Mutations in a minibinder against the ferredoxin subunit of naphthalene 1,2-dioxygenase

The target is the ferredoxin subunit of the naphthalene 1,2-dioxygenase system from Comamonadaceae.

Target sequence: MSDWHRASALDEVWEGAPLAVEVAGKPIALYRLGEEIHAIGDLCTHEPDVKLSDGYLDGETIECPMHQSCFNVRTGKVLTPPACNDLPVFPVRIEDGQVLVDIEGVEG

Starting 69-residue minibinder: SLVARVRRQAEEIVRELFPNDAPEIEVVLTMERPDRLAFKALDKNGRQVVHFQYREGGELEASINRPPQ

Predicted structure:
Amino acid sequence: MSDWHRASALDEVWEGAPLAVEVAGKPIALYRLGEEIHAIGDLCTHEPDVKLSDGYLDGETIECPMHQSCFNVRTGKVLTPPACNDLPVFPVRIEDGQVLVDIEGVEG
Amino acid sequence: SLVARVRRQAEEIVRELFPNDAPEIEVVLTMERPDRLAFKALDKNGRQVVHFQYREGGELEASINRPPQ
Repeated sequence: MSDWHRASALDEVWEGAPLAVEVAGKPIALYRLGEEIHAIGDLCTHEPDVKLSDGYLDGETIECPMHQSCFNVRTGKVLTPPACNDLPVFPVRIEDGQVLVDIEGVEG
Repeated sequence: SLVARVRRQAEEIVRELFPNDAPEIEVVLTMERPDRLAFKALDKNGRQVVHFQYREGGELEASINRPPQ
């Protein structure tokens, strides 16, 4: 089952600039990697009140601003402790200059 | 301080990119570590318009979420 919602305008999502959005009550971050847009959960799985989009982006790796847990933004996979759980991954579509996400999507 | 110096650099970039909106754009520190910083520039509605990051030994990086004015 899918549940597509508008997350942002396409022209708001740029490489190097993680974008925090709230989609149907879910905190999601959008990342641009070349021509691809990736949507993953924005909350660190170690510190759930902490936004990963506020951290340091190095290529495909986002570093949590609090305890330096790192995650792959393409796959949602946790890369370094103290976090030990992956982020939720949301399918993305681009239609009419808008970024849509499926909030019932498959985990990465 | 390093934070104050880098914040001033970020604010100068915001004024250059968004001269009409800059008085209403806030540069907010989001990550502070000894060797790296991150800030976000937020418009009057709280929407991110720039992501800034700095690594010791490097330059301030600015990644823009919308075209300059």

All structures and effects on binding described here are computed predictions, presumably reasonable but not measured.

The I64K, N65A variant is predicted to bind the target about as well as the starting design, which is retained. In a binder loop, K64 rests against target W14, which isoleucine only grazed, while A65 gives up hydrogen bonds to target E12, W14 and A17. The gain and losses may offset each other.

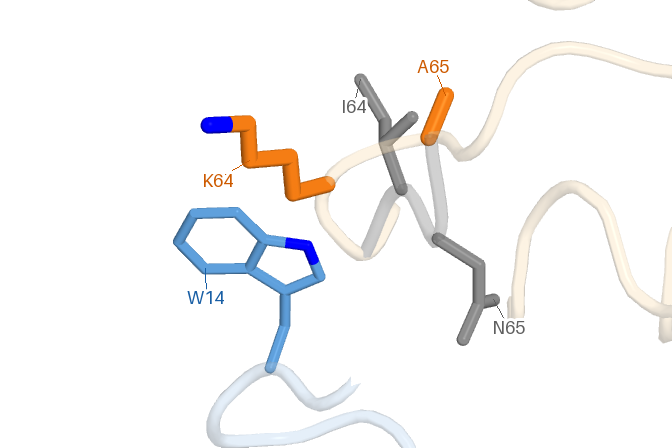
I64K and N65A near target W14, with the old binder laid onto the new pose; old side chains are gray, new ones orange and target residues blue. Each close-up shows one of several predicted models, with close polar atoms joined by dashes; some don't hold up in repeat predictions, and the text doesn't count them.

As for K40R, R47E and Q53K, predicted binding ends up far worse. On binder strand 2, R40 forms a salt bridge with target D54 but loses the hydrogen bond to target P18 and approaches the positive target K51. Binder E47 sits near the negative target E12, while binder K53 keeps glutamine's contacts. Either pairing of like charges could contribute to the loss.

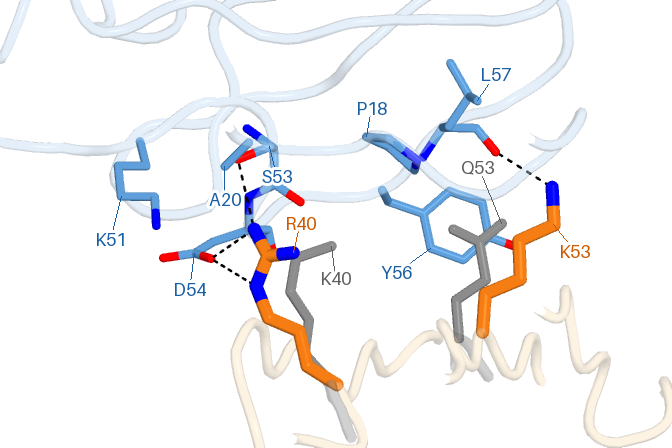
K40R and Q53K with target P18, K51, S53, D54, Y56 and L57.

Where M31F, I64S and P68I are made, predicted affinity climbs, giving a new best design so far. On binder strand 1, F31 covers the same target patch as methionine (G55, Y56, E63 and P65), which a flat, rigid ring may fit better. Nearby, binder R33 trades target Q68 for a salt bridge with E63 and hydrogen bonds to the backbone of C64 and P65. Binder S64 and I68 make little or no contact, although no mutation is tested alone.

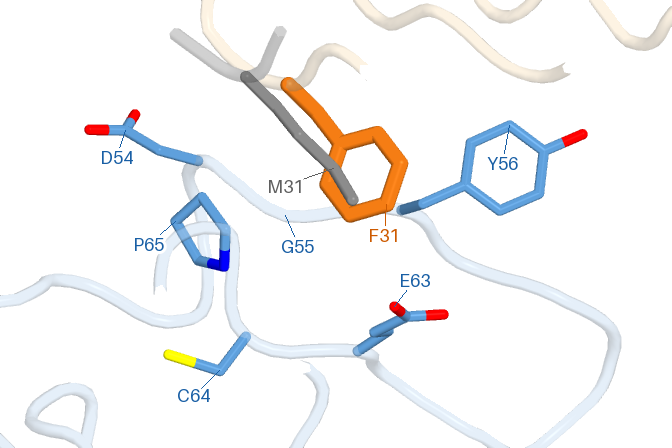
M31F among target G55, Y56, E63 and P65.

With R47K and S63A, modelled binding improves, and both mutations are carried forward. Binder loop residue K47 forms a salt bridge with target E12, where arginine had no stable contact. On binder strand 4, A63 exchanges serine's hydrogen bond to the target E15 backbone for nonpolar contact with target W14. Either new contact could account for the gain.

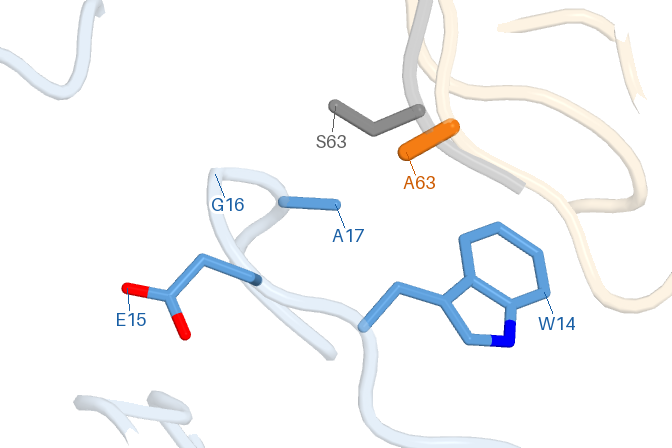
S63A beside target W14, E15, G16 and A17.

The F31S, R33S variant is predicted to bind far worse than the best design so far. Binder S31 still meets target G55 and P65 but no longer reaches Y56 or E63. Binder S33 loses all of arginine's contacts, including the salt bridge to target E63. Serine appears too short to engage this patch fully.

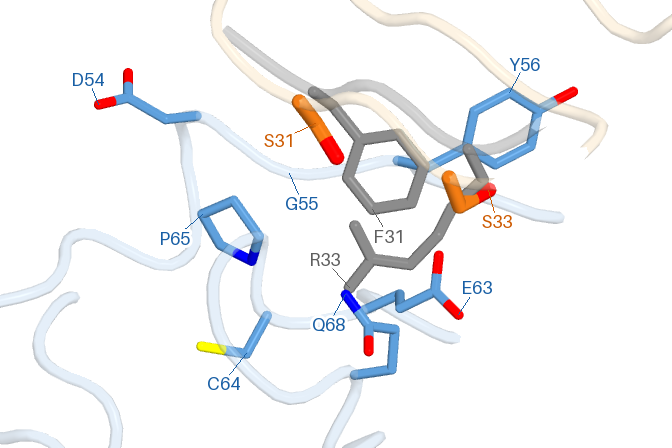
F31S and R33S with target G55, Y56, E63, P65 and Q68.

As for E12R and D21T, the binder is predicted to end up binding better, and this becomes the best design so far. Neither binder position, in helix 1 and a loop respectively, holds a target contact before or after. Elsewhere, binder R33 regains a hydrogen bond to the target C64 backbone and binder H51 meets target W14. Direct contacts do not explain the gain, though a more positive binder may suit this acidic target.

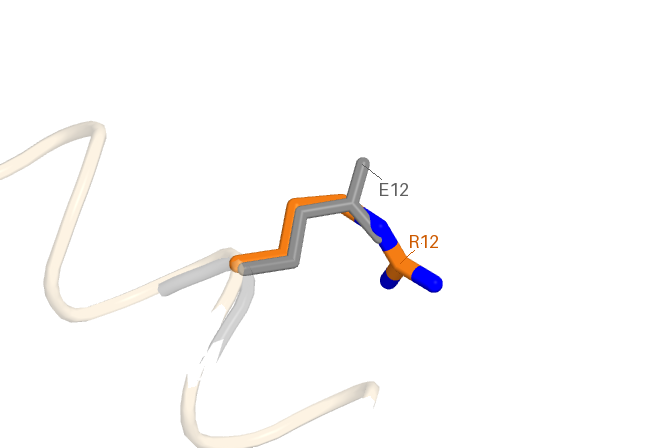
Binder mutation E12R, with no target residue close enough to draw.

Where Q48Y and S64Y are made, expected affinity drops sharply. In the binder's loops, Q48 had lain against target W14 and hydrogen bonded to the target P18 backbone, while S64 only brushed W14. Two bulky rings may crowd this area, but the variant cannot be placed reliably, so its contacts are unknown.

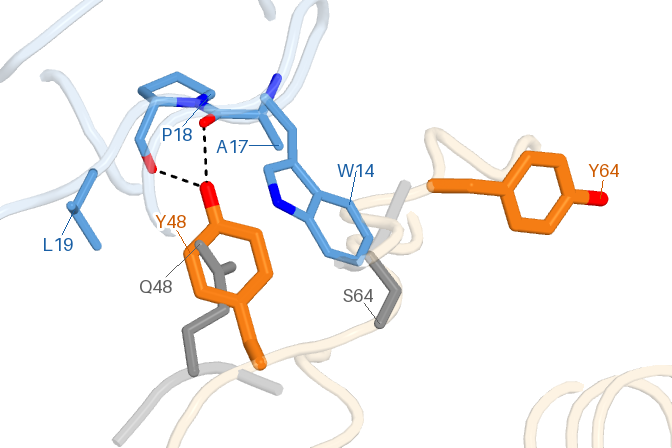
Q48Y and S64Y with target W14, A17, P18 and L19.

With T21S, K44A and V50A, predicted binding is essentially unaffected, and the mutations are not kept. Binder loop positions 21 and 44 have no lasting target contact, and position 50 on strand 3 only skims target W14 with either side chain. The interface seems to depend little on them.

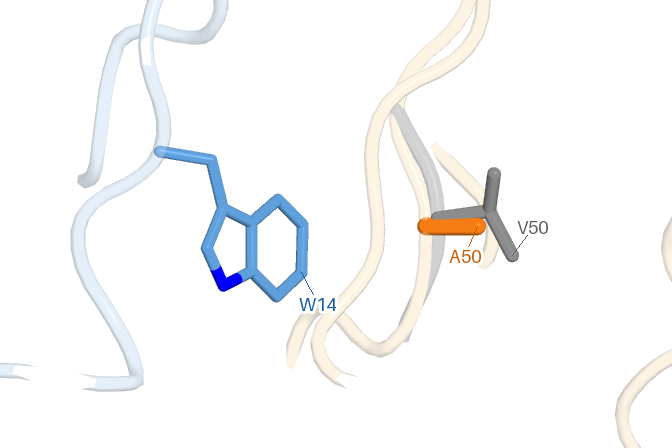
V50A near target W14.

The Q48Y, R55L variant is predicted to bind far worse. It removes the binder glutamine that engaged target W14 and P18, and the strand 3 arginine that paired with target D58. No dependable pose emerges. This is also true of the earlier Q48Y variant, which casts suspicion on that tyrosine without isolating it.

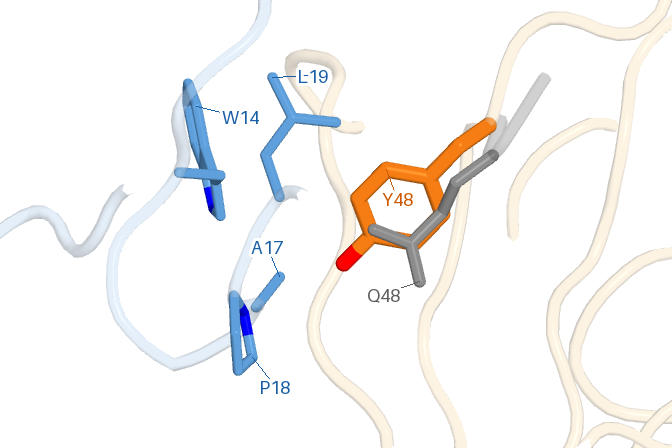
Q48Y with target W14, A17, P18 and L19.

As for R36E and L37V, computed binding ends up far weaker. On binder strand 2, E36 still lies against target Y56, but the salt bridge to target E63 becomes a meeting of two negative charges. Binder V37, like leucine, hardly reaches Y56, so the charge reversal is the likelier cause.

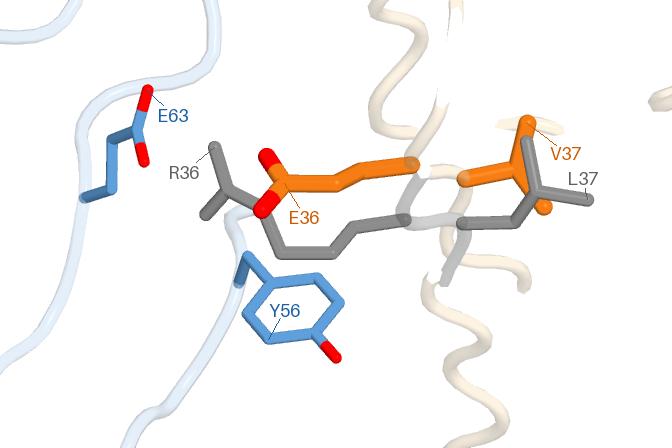
R36E and L37V beside target Y56 and E63.

Where F31E and L37A are made, predicted affinity falls steeply. Binder E31 gains a hydrogen bond to the target Y56 backbone, but it loses most of the ring's packing and brings a negative charge close to target E63. Binder R33 also loses its hydrogen bonds to the target backbone, while binder A37 stays peripheral. Repulsion and poorer packing plausibly outweigh the new bond.

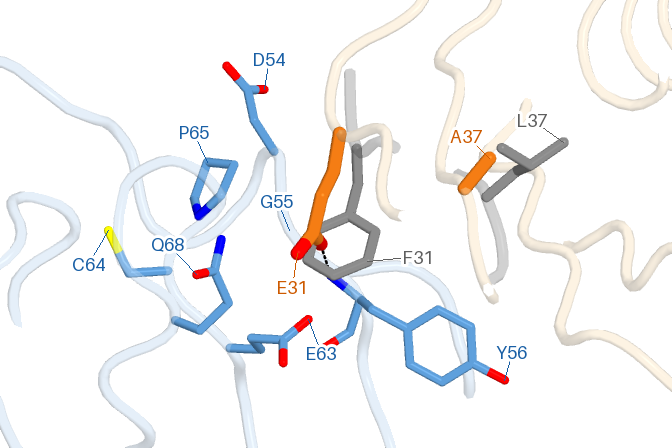
F31E and L37A with target G55, Y56, E63 and P65.

With L37V and Q53F, modelled binding suffers badly. On binder strand 3, F53 keeps contact with target Y56 and L57 but cannot reproduce glutamine's hydrogen bond to the L57 backbone. That loss may matter, although L37V, whose slight target contact is unchanged, could also affect the binder's own fold.

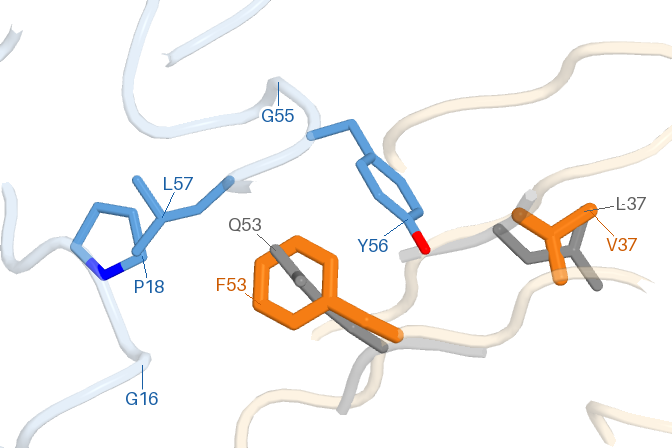
L37V and Q53F with target G16, P18, Y56 and L57.

The L37N, Q48N variant is expected to bind far worse. Binder N48, a carbon shorter than glutamine, loses the hydrogen bond to target P18 and the contact with W14, and binder N37 has no steady partner. The binder shifts, drawing its F31 off target G55 and Y56. Shorter reach at position 48 or a polar residue at 37 could be responsible.

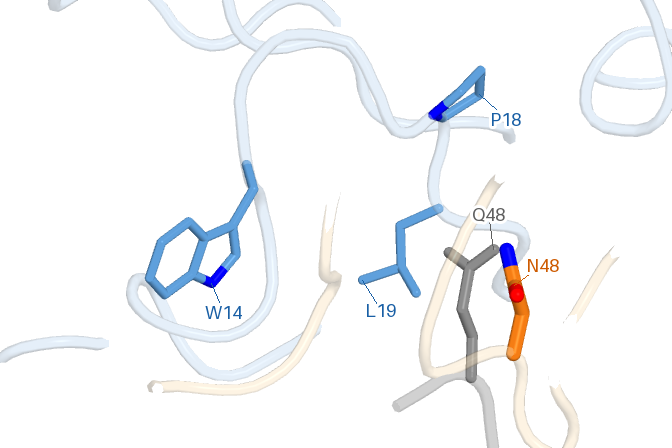
Q48N near target W14, P18 and L19.

As for R33K and R55M, the binder ends up with far weaker predicted binding. Binder K33 keeps the charge but only grazes target E63 and Q68, apparently unable to replace the spread of bonds made by arginine's branched tip. Binder M55 exchanges the salt bridge with target D58 for contact with target Y56, so both positions lose an acidic partner.

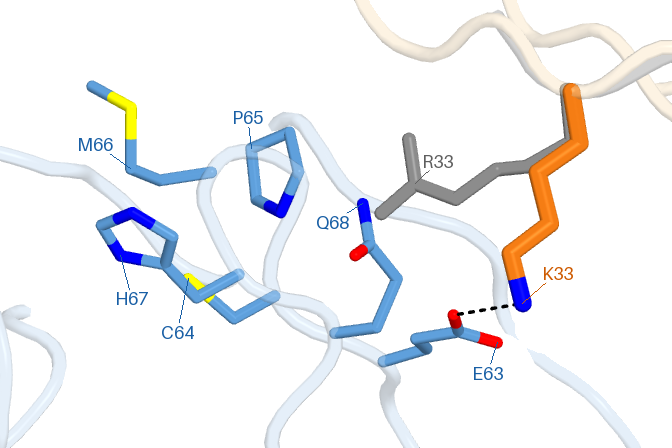
R33K with target E63, C64, P65 and Q68.

Where F31H and Q53E are made, computed affinity declines steeply. Both binder positions keep their contacts, and H31 adds a hydrogen bond to target E63. However, binder R33 loses its bonds to the target C64 and P65 backbone, and binder K40 loses its salt bridge to target D54. A polar ring may disturb these neighbours, and the added negative charge may also be unwelcome.

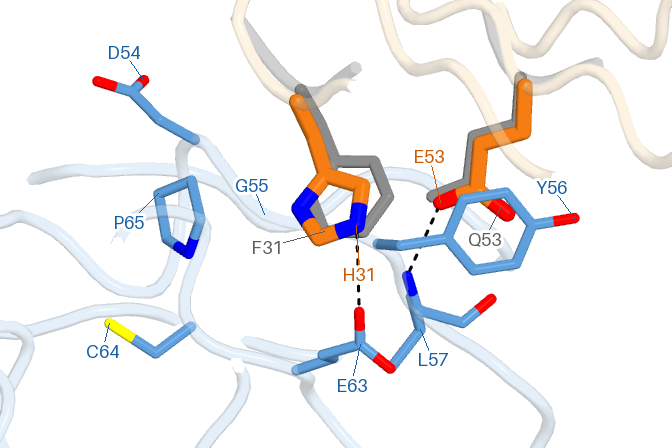
F31H and Q53E with target D54, Y56, L57, E63 and P65.

With F31Y and S64V, predicted binding suffers greatly. Binder Y31 keeps the ring's packing and hydrogen bonds to target E63, while the backbone of binder V64 bonds to target W14. Yet binder R33 and K40 lose the same interactions as in the histidine variant, suggesting that a polar ring at position 31 costs more than it gains.

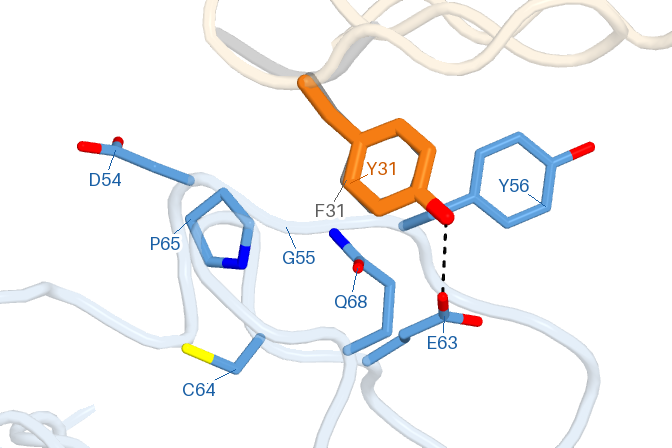
F31Y among target D54, Y56, E63, C64 and P65.

The K40Y, Y54D variant is predicted to bind far worse. Binder K40 had bonded to the target S53 backbone and paired with target D54, whereas binder Y54, on strand 3, scarcely met the target. The new pose is too uncertain to interpret, but the lost charge or a strand destabilized by aspartate could contribute.

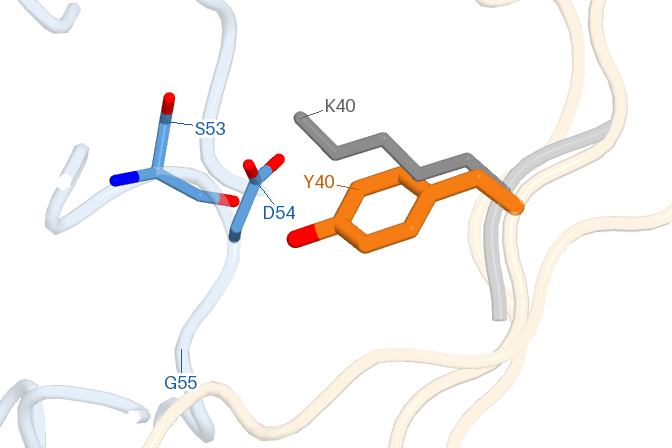
K40Y with target S53, D54 and G55, the variant laid onto the earlier design's pose.

As for A38I, K40E and V49L, modelled binding ends up far worse. On binder strand 2, I38 gains contact with target Y56, but E40 loses lysine's hold on target S53 and D54. Binder T30 also leaves D54, and binder L49 remains marginal. Repulsion between E40 and target D54 is plausible, though the bulkier I38 may share responsibility.

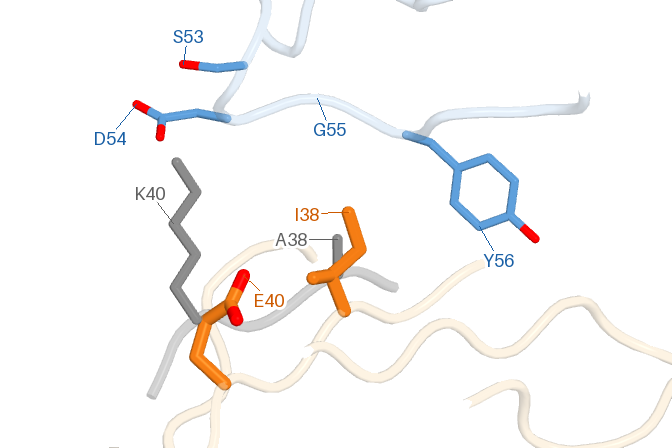
A38I and K40E with target S53, D54, G55 and Y56.

The best design overall carries E12R, D21T, M31F, R47K, S63A, I64S and P68I. It is predicted to bind far better than the start, with a confidently modelled interface.

Final sequence: SLVARVRRQAERIVRELFPNTAPEIEVVLTFERPDRLAFKALDKNGKQVVHFQYREGGELEAASNRPIQ

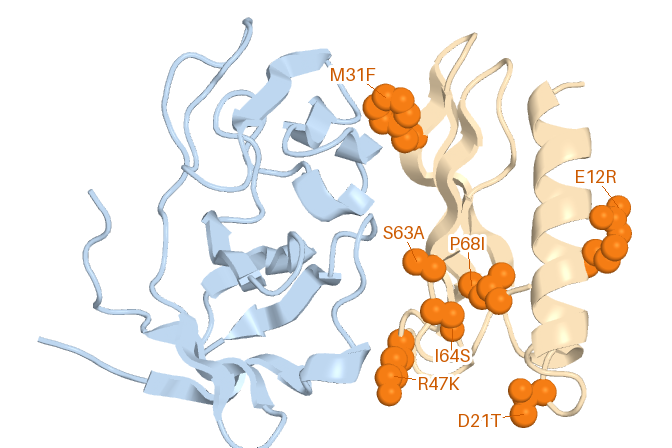
The final complex, with the target pale blue, the binder pale orange and side chains that differ from the start as orange spheres.

The predictions favor a binder that meets this target's acidic residues with positive charges: R33 and R36 for target E63, K40 for target D54, K47 for target E12 and R55 for target D58. They favor a nonpolar phenylalanine at binder position 31, over target G55, Y56 and P65, and a small A63 that joins binder H51 and N65 around target W14. Binder T30, Q48 and Q53 supply neutral polar side chains that reach the target backbone at D54, P18 and L57, respectively.

Because mutations come in groups, individual contributions remain inferences. With that limit, the predictions argue against acidic residues facing the target's own, small or polar residues at binder position 31, and replacement of binder L37, Q48 or Q53. Even exchanges that preserve charge, such as R33K and K40R, occur in variants with far weaker predicted binding, so side chain shape and reach appear to matter alongside charge.